User: A tryptophan lies on the strands at this site, in a bacterial pyridoxamine 5'-phosphate oxidase N-terminal domain-containing protein. How does this 94-residue minibinder sit against it?

Target: MVSISAPVQTLLGTDAVAHCWTMNKNGTPQVSVVWVIAQGDEILFGTDAHSQKALNLRRDPKVVLSIKDTERNERGYQRHLVIRGTARIEVGPDPALMDQLARKYTGLTHHPLALRDSPTCAVVRVTIDRISGVGPWIDEIDLTESLERVPQLS

Starting binder: DEDEEERELIEKLLRVIFKKNPDLTPFEISEIIYHLEIIFAWAERKGSSPSSAANMIMKALGDEDGLPYEDIIRLLQKVLEKIADDDDDFWRRQ

Folding the sequences together gives this model.
């Protein structure tokens, strides 16, 4: 189990959307946009229990979340975070979480009511198996730094 | 370990790509890295090795020099479709 570092917490606290990659029966990825929030060392998003992503995750809990930063760094690189995770789903209304997500992404005081209070609302909780990407996500230089060292030396 | 092997393979792939197109901007390099990381992440989820994913990418890139950025992205997207097996039109259907 991988903990969420401070830089990852910061990115997850922005309004950057996540792409959620789940496995269809035939092995192809299903990709959808989700709103995410960190809670402890888990990443949470809401969906409908009957959505394709929820059906996929019940069958195969392996998930990839990818998040592009909304800004470029000082050298012009766009940071991104790639999370390989394992999902579990809890069905039932969660108005507090849905309102928190709505405030974060839209600035509105609460989430649209249809999902917020729905008995088919599902909270997906993602535990982190591995983190990668361009940015300060782990205690290693990232790939852009490695690439620039070689051109600078030549 | 597999994490270190994957990183080394991605670094080697990036050097090959940069040699084929040394004019890539930082934004374009960021997009290429993103696609490479998704390819390796998805390959792992399907049970493929990092070296298998790297070989597919190298084969797709071929021997040609002077690849425009858009062609590099298209080739990487085709690799992801091949890993997905049965859906050549995955990106168009999503």

Model: The binder's second helix crosses the strands, meeting that tryptophan, W21, and target H80. Its first helix faces target R84, R130 and L143. All structures and shifts in binding here are computed, not measured.

User: Each round starts from the best design so far, the template. What's the predicted effect of I10F, D86G and F90R together on binding?

Model: Negative, so the template stays. In the first helix, I10 rests against target L143. In a binder loop, D86 grazes target T28 and F90 lies on target V31. None of the replacements keeps a lasting contact, although binder F18 now reaches target V150. Losing two hydrophobic contacts may be the cost, but no single change can be blamed.

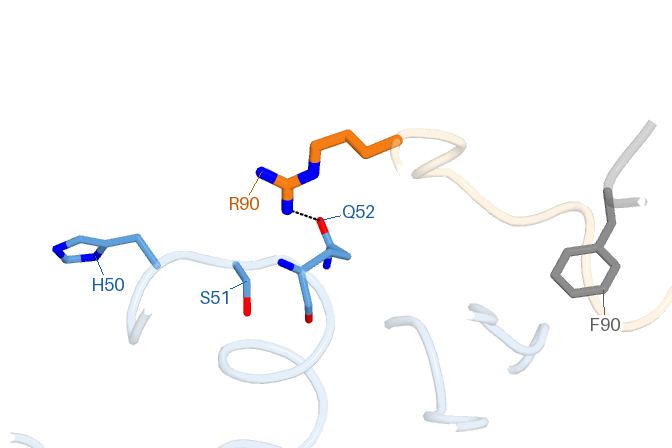
F90R near target H50, S51 and Q52, with the old binder laid onto the new pose, the old side chain gray, the new one orange and target residues blue. The close-ups each come from a single predicted structure, whose polar contacts are dashed; some don't hold up in repeat predictions, and the text doesn't count them.

User: Is the E6Q, L80I, D87G variant predicted to bind more strongly?

Model: No, it is predicted to bind more weakly and is dropped. In the first helix, E6 forms salt bridges with target R84 and R130, where neutral glutamine offers only hydrogen bonds. In the fourth helix, L80 leans on target W21, while isoleucine just brushes target P29. The loop change removes a faint touch on target T28. Lost charge pairing and poorer packing could both contribute.

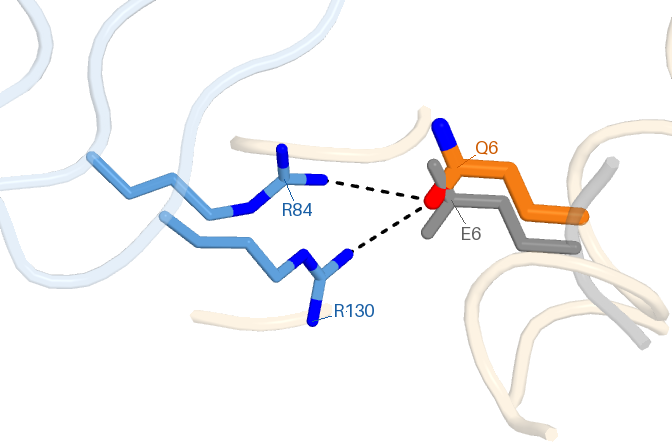
E6Q beside target R84 and R130.

User: Is R45M a predicted gain-of-affinity substitution?

Model: Yes, modelled affinity improves, and M45 enters the template. This second-helix arginine lies against target K62 and V64, hydrogen-bonds to the backbone of G85 and pairs with D129. Methionine gives up those polar links and settles against target M23 and K62. A flexible, uncharged side chain probably suits this partly greasy patch better, since holding a charge there means stripping away some of its water.

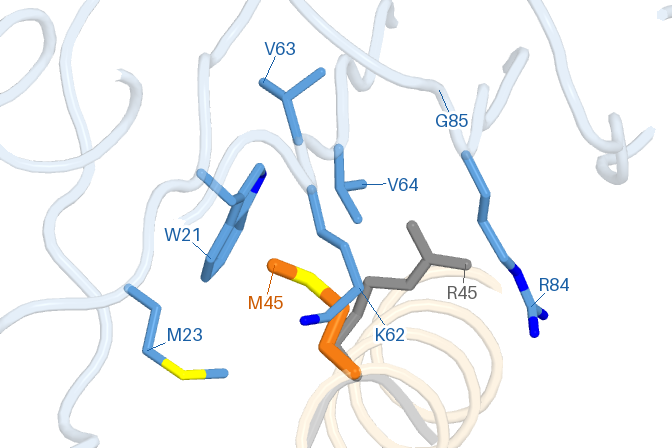
R45M among target W21, M23, K62, V64 and G85.

User: With E2D, I29W and A41Q, is modelled binding tightened or loosened?

Model: Greatly loosened, by the look of the prediction, so none is kept. In the template, E2 skims target R130, while the second helix sets I29 against target Y77 and A41 against target R84. The variant cannot be placed reliably, leaving no new contacts to read. The two larger side chains may crowd the interface, but that is a guess.

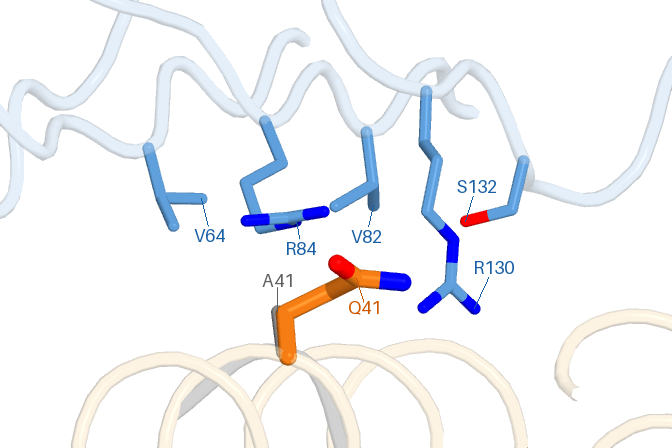
A41Q with target V64, V82 and R84.

User: Does Y34H make the binder stickier in the prediction?

Model: No, it is predicted to be less sticky, and tyrosine stays. From the second helix, Y34 hydrogen-bonds to target S66 and presses against S66, K68 and H80. Histidine keeps the hydrogen bond but loses the packing with S66, which suggests that the larger ring matters for filling this space.

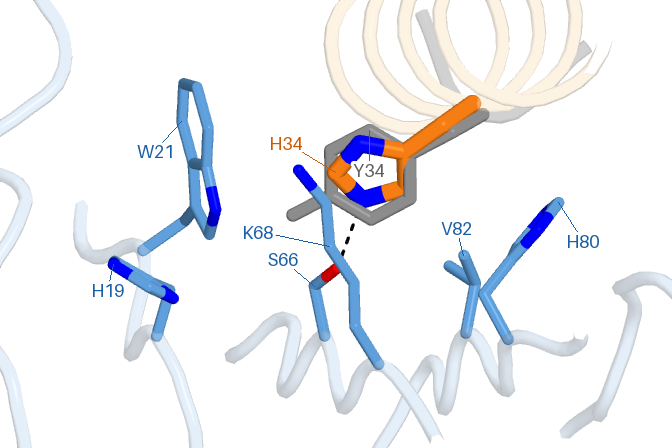
Y34H with target S66, K68 and H80.

User: What's the expected effect of E6Y on binding?

Model: Negative, so glutamate remains. Its salt bridges to target R84 and R130 give way to a glancing contact with R84, and binder E37 trades its hydrogen bond with target H80 for one with S132. This change comes alone, and it suggests that the arginine pair wants a negative charge, in line with the round containing E6Q.

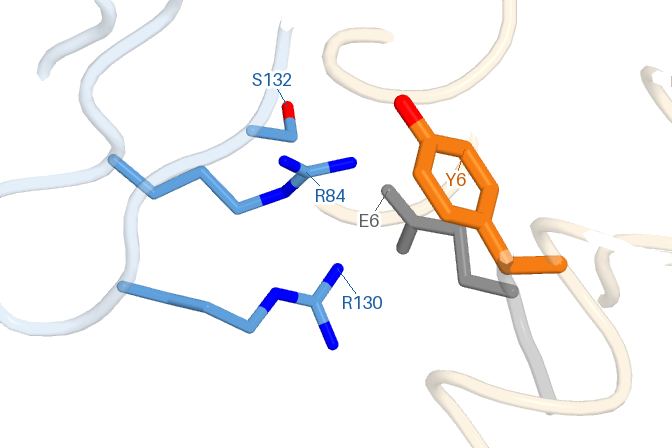
E6Y near target R84, R130 and S132.

User: Is the E6P, F27L, A41G variant predicted to bind more strongly?

Model: No, its predicted binding is far weaker, and the template stands. There, E6 pairs with target R84 and R130, F27 in the second helix meets target R72, and A41 meets R84. No trustworthy arrangement emerges for the variant. Besides removing a charge, it puts proline and glycine into helices, which both tend to destabilize, though their effects cannot be separated here.

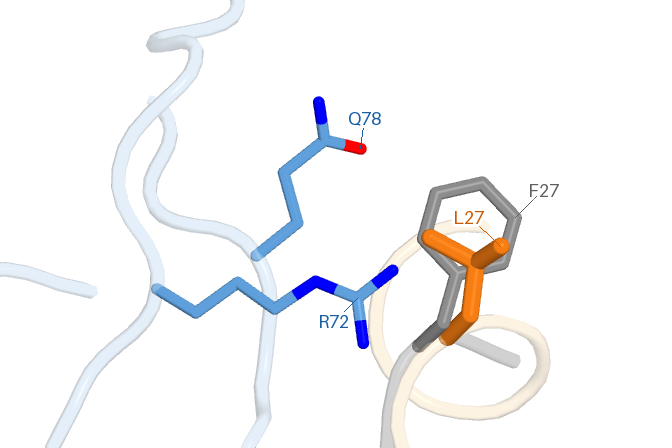
F27L beside target R72 and Q78.

User: Is R7K expected to be a gain-of-affinity change?

Model: No, it reduces predicted affinity and is set aside. In the template, this first-helix arginine only grazes target I141, and lysine is just as marginal against target E140. Such faint contacts don't explain the result.

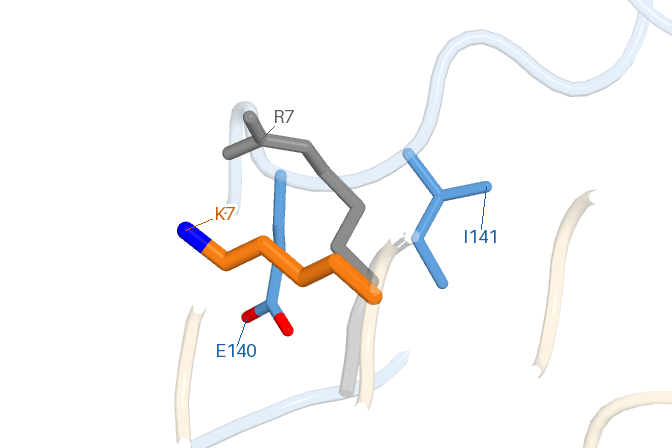
R7K near target E140 and I141.

User: With E31W, is computed binding tightened or loosened?

Model: Loosened, going by the prediction, so E31 stays. This second-helix glutamate makes a salt bridge with target K68. Tryptophan lies against the same lysine but cannot balance its charge, and binder E37 loses its packing with target H80. Added bulk seems a poor substitute for the ion pair.

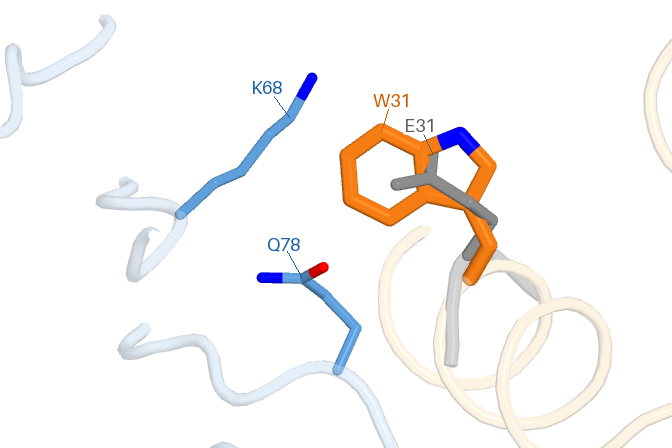
E31W beside target K68 and Q78.

User: Does P26K make the modelled binder stickier?

Model: Yes, it is predicted to be stickier, and K26 joins M45 in the template. Near the start of the second helix, proline rests on target loop residues G76 and Y77. Lysine keeps both contacts and donates a hydrogen bond to the backbone of target R75, which proline cannot do. That bond plausibly helps, as may new contacts from binder E11 to target S146 and binder M45 to target V64.

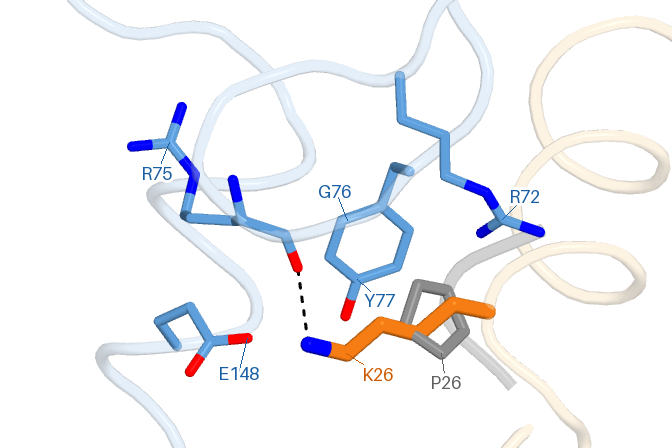
P26K with target R75, G76 and Y77.

User: What's the predicted effect of E37Y on binding?

Model: Neutral, so the template is unchanged. Midway along the second helix, E37 hydrogen-bonds to target H80 and the backbone of G133. Tyrosine loses those bonds but spreads over target V82, S132, G133 and L143. The broader packing may roughly repay the lost polar contacts.

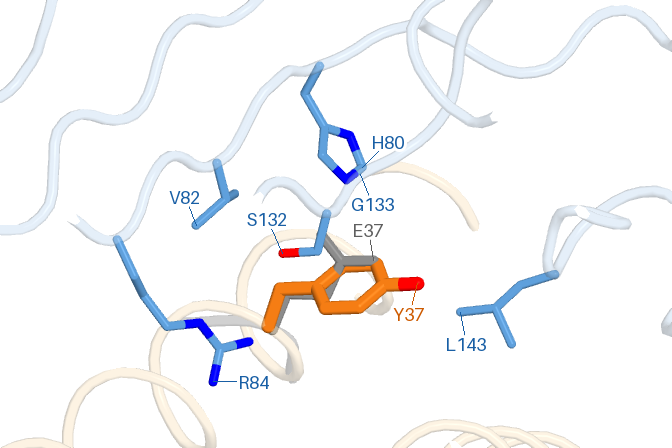
E37Y among target H80, V82, S132, G133 and L143.

User: Is the I33L variant predicted to bind more strongly?

Model: No, predicted binding is comparable, and isoleucine stays. From the second helix, I33 nestles against target H80, V134 and L143. Leucine keeps all but V134, so this hydrophobic spot appears to tolerate either branching pattern.

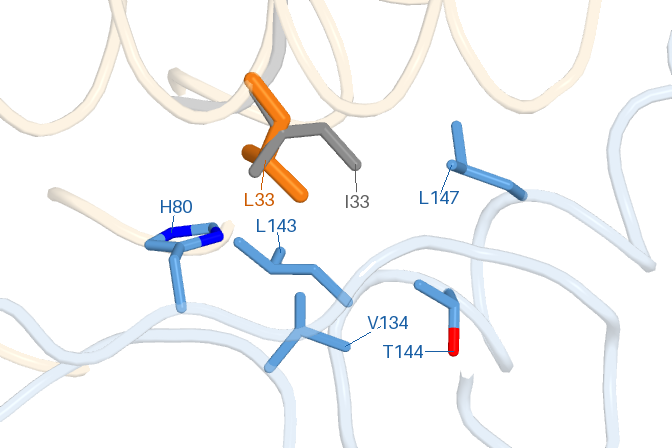
I33L with target H80, V134 and L143.

User: Do F18L, E37H and K46A together give a computed gain in affinity?

Model: Yes, predicted affinity improves, and all three enter the template. In the first helix, F18 has no persistent partner, while leucine lightly touches target L147. H37 preserves the hydrogen bond to target H80 and lies against S132 and G133, losing the backbone bond to the latter. In the second helix, K46 rests on target M23, which alanine hardly reaches. Elsewhere, the backbone of binder F40 gains a hydrogen bond with target R84, while binder R7 loses one to target I141. Histidine may usefully combine a ring with hydrogen bonding, but the credit belongs to the set.

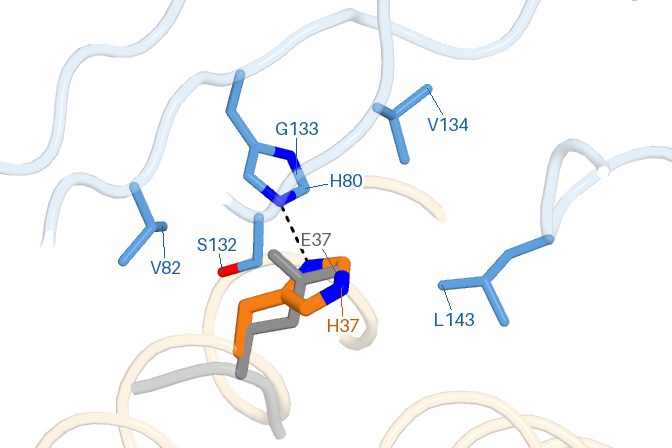
E37H with target H80, S132 and G133.

User: With R7K, E11W and K26L, is predicted binding tightened or loosened?

Model: Loosened, as modelled, so these are dropped. In the first helix, R7 and E11 both lie on target L143. Neither replacement does, though W11 retains the contact with target S146, and binder I10 also leaves L143. L26 loses lysine's bond to the target R75 backbone and only skims its surroundings. Uncovering L143 and releasing the loop may both hurt, and R7K alone is already unfavorable on an earlier template.

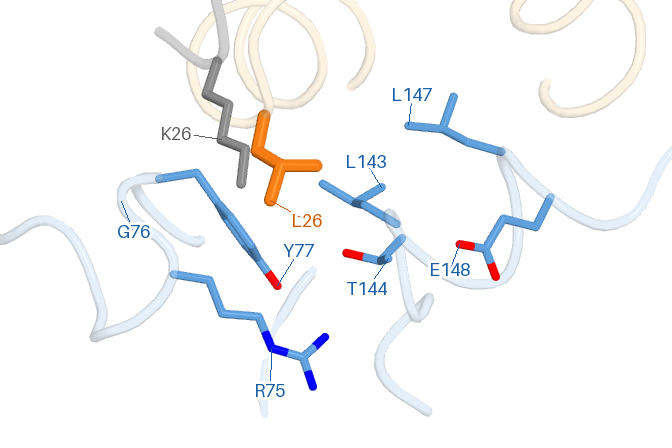
K26L near target R75, Y77, L143 and L147.

User: Is D3E expected to make the binder stickier?

Model: No, about equally sticky in the prediction, so D3 remains. Early in the first helix, aspartate forms a salt bridge with target R130. The longer glutamate lies against that arginine without the bridge. Both sit near the like charge of target E140, which may limit what either acid contributes.

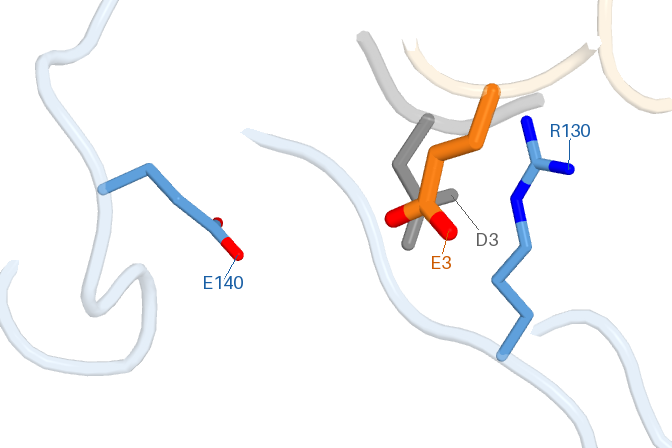
D3E with target R130 and E140.

User: What's the modelled effect of E11K on binding?

Model: Neutral, and it is not adopted. E11 lies along target L143 and S146, and lysine keeps the L143 contact. Since reversing the charge makes little difference, the side chain's carbon stretch is probably what serves here.

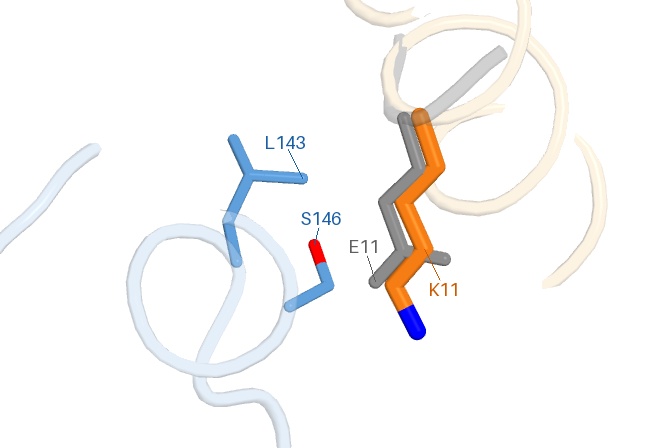
E11K beside target L143 and S146.

User: Is E2D a predicted gain-of-affinity substitution?

Model: No, computed affinity is essentially unchanged, and E2 stays. At the tip of the first helix, its salt bridge with target R130 fades to a light touch with the shorter aspartate, while binder K26 gains a bridge to target E148. The two may offset each other. This also points toward I29W, A41Q or both in the earlier round with E2D, although the template differs.

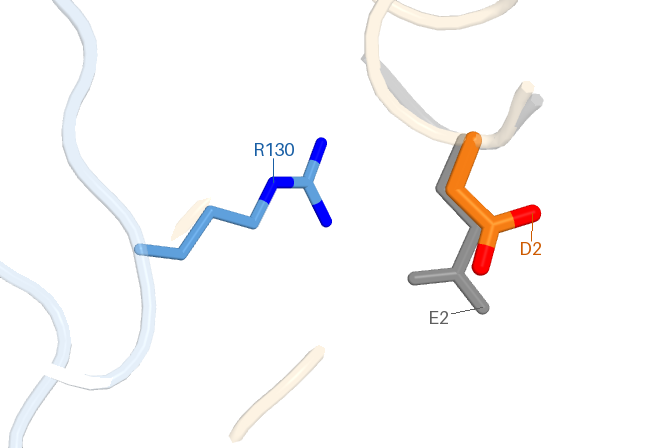
E2D beside target R130.

User: Which design comes out best overall?

Model: The one carrying F18L, P26K, E37H, R45M and K46A. It is predicted to bind far better than the start, with a confidently modelled interface.

Final binder: DEDEEERELIEKLLRVILKKNPDLTKFEISEIIYHLHIIFAWAEMAGSSPSSAANMIMKALGDEDGLPYEDIIRLLQKVLEKIADDDDDFWRRQ

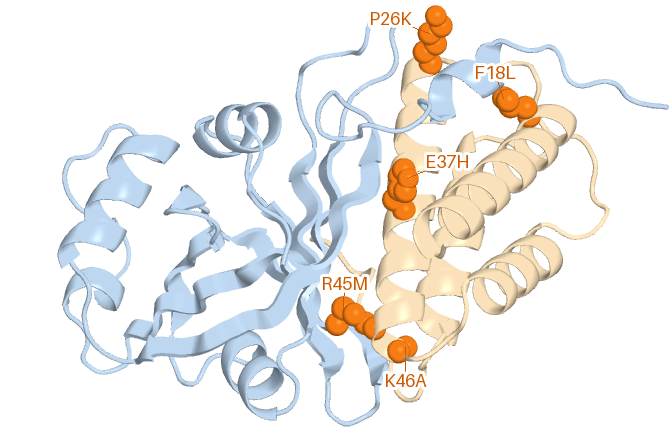
The final complex, with the target pale blue, the binder pale orange and side chains that differ from the start as orange spheres.

User: What does this target want from a binder?

Model: The predictions favor a helix laid across its strands with a largely hydrophobic face. Binder I38 and W42, helped by L80, cover target W21, though neither of the first two is varied. Along that helix, the predictions prefer tyrosine to histidine at 34 and methionine to arginine at 45, and accept isoleucine or leucine at 33. Position 37 accepts glutamate or tyrosine, with histidine favored only as part of a set.

Around that face, they favor specific polar partners: binder E6 for target R84 and R130, binder E31 for target K68, and binder K26 for the target R75 backbone. The first helix covers target L143 with R7, I10 and E11, and positions 2, 3 and 11 allow some latitude.

They disfavor trading the acids at binder 6 or 31 for aromatics, or the arginine at 7 for lysine. The largest predicted losses come from combined changes that add bulk at 29 and 41 or put proline and glycine into the contact helices. Both sets replace binder A41, so keeping that alanine is the cautious choice.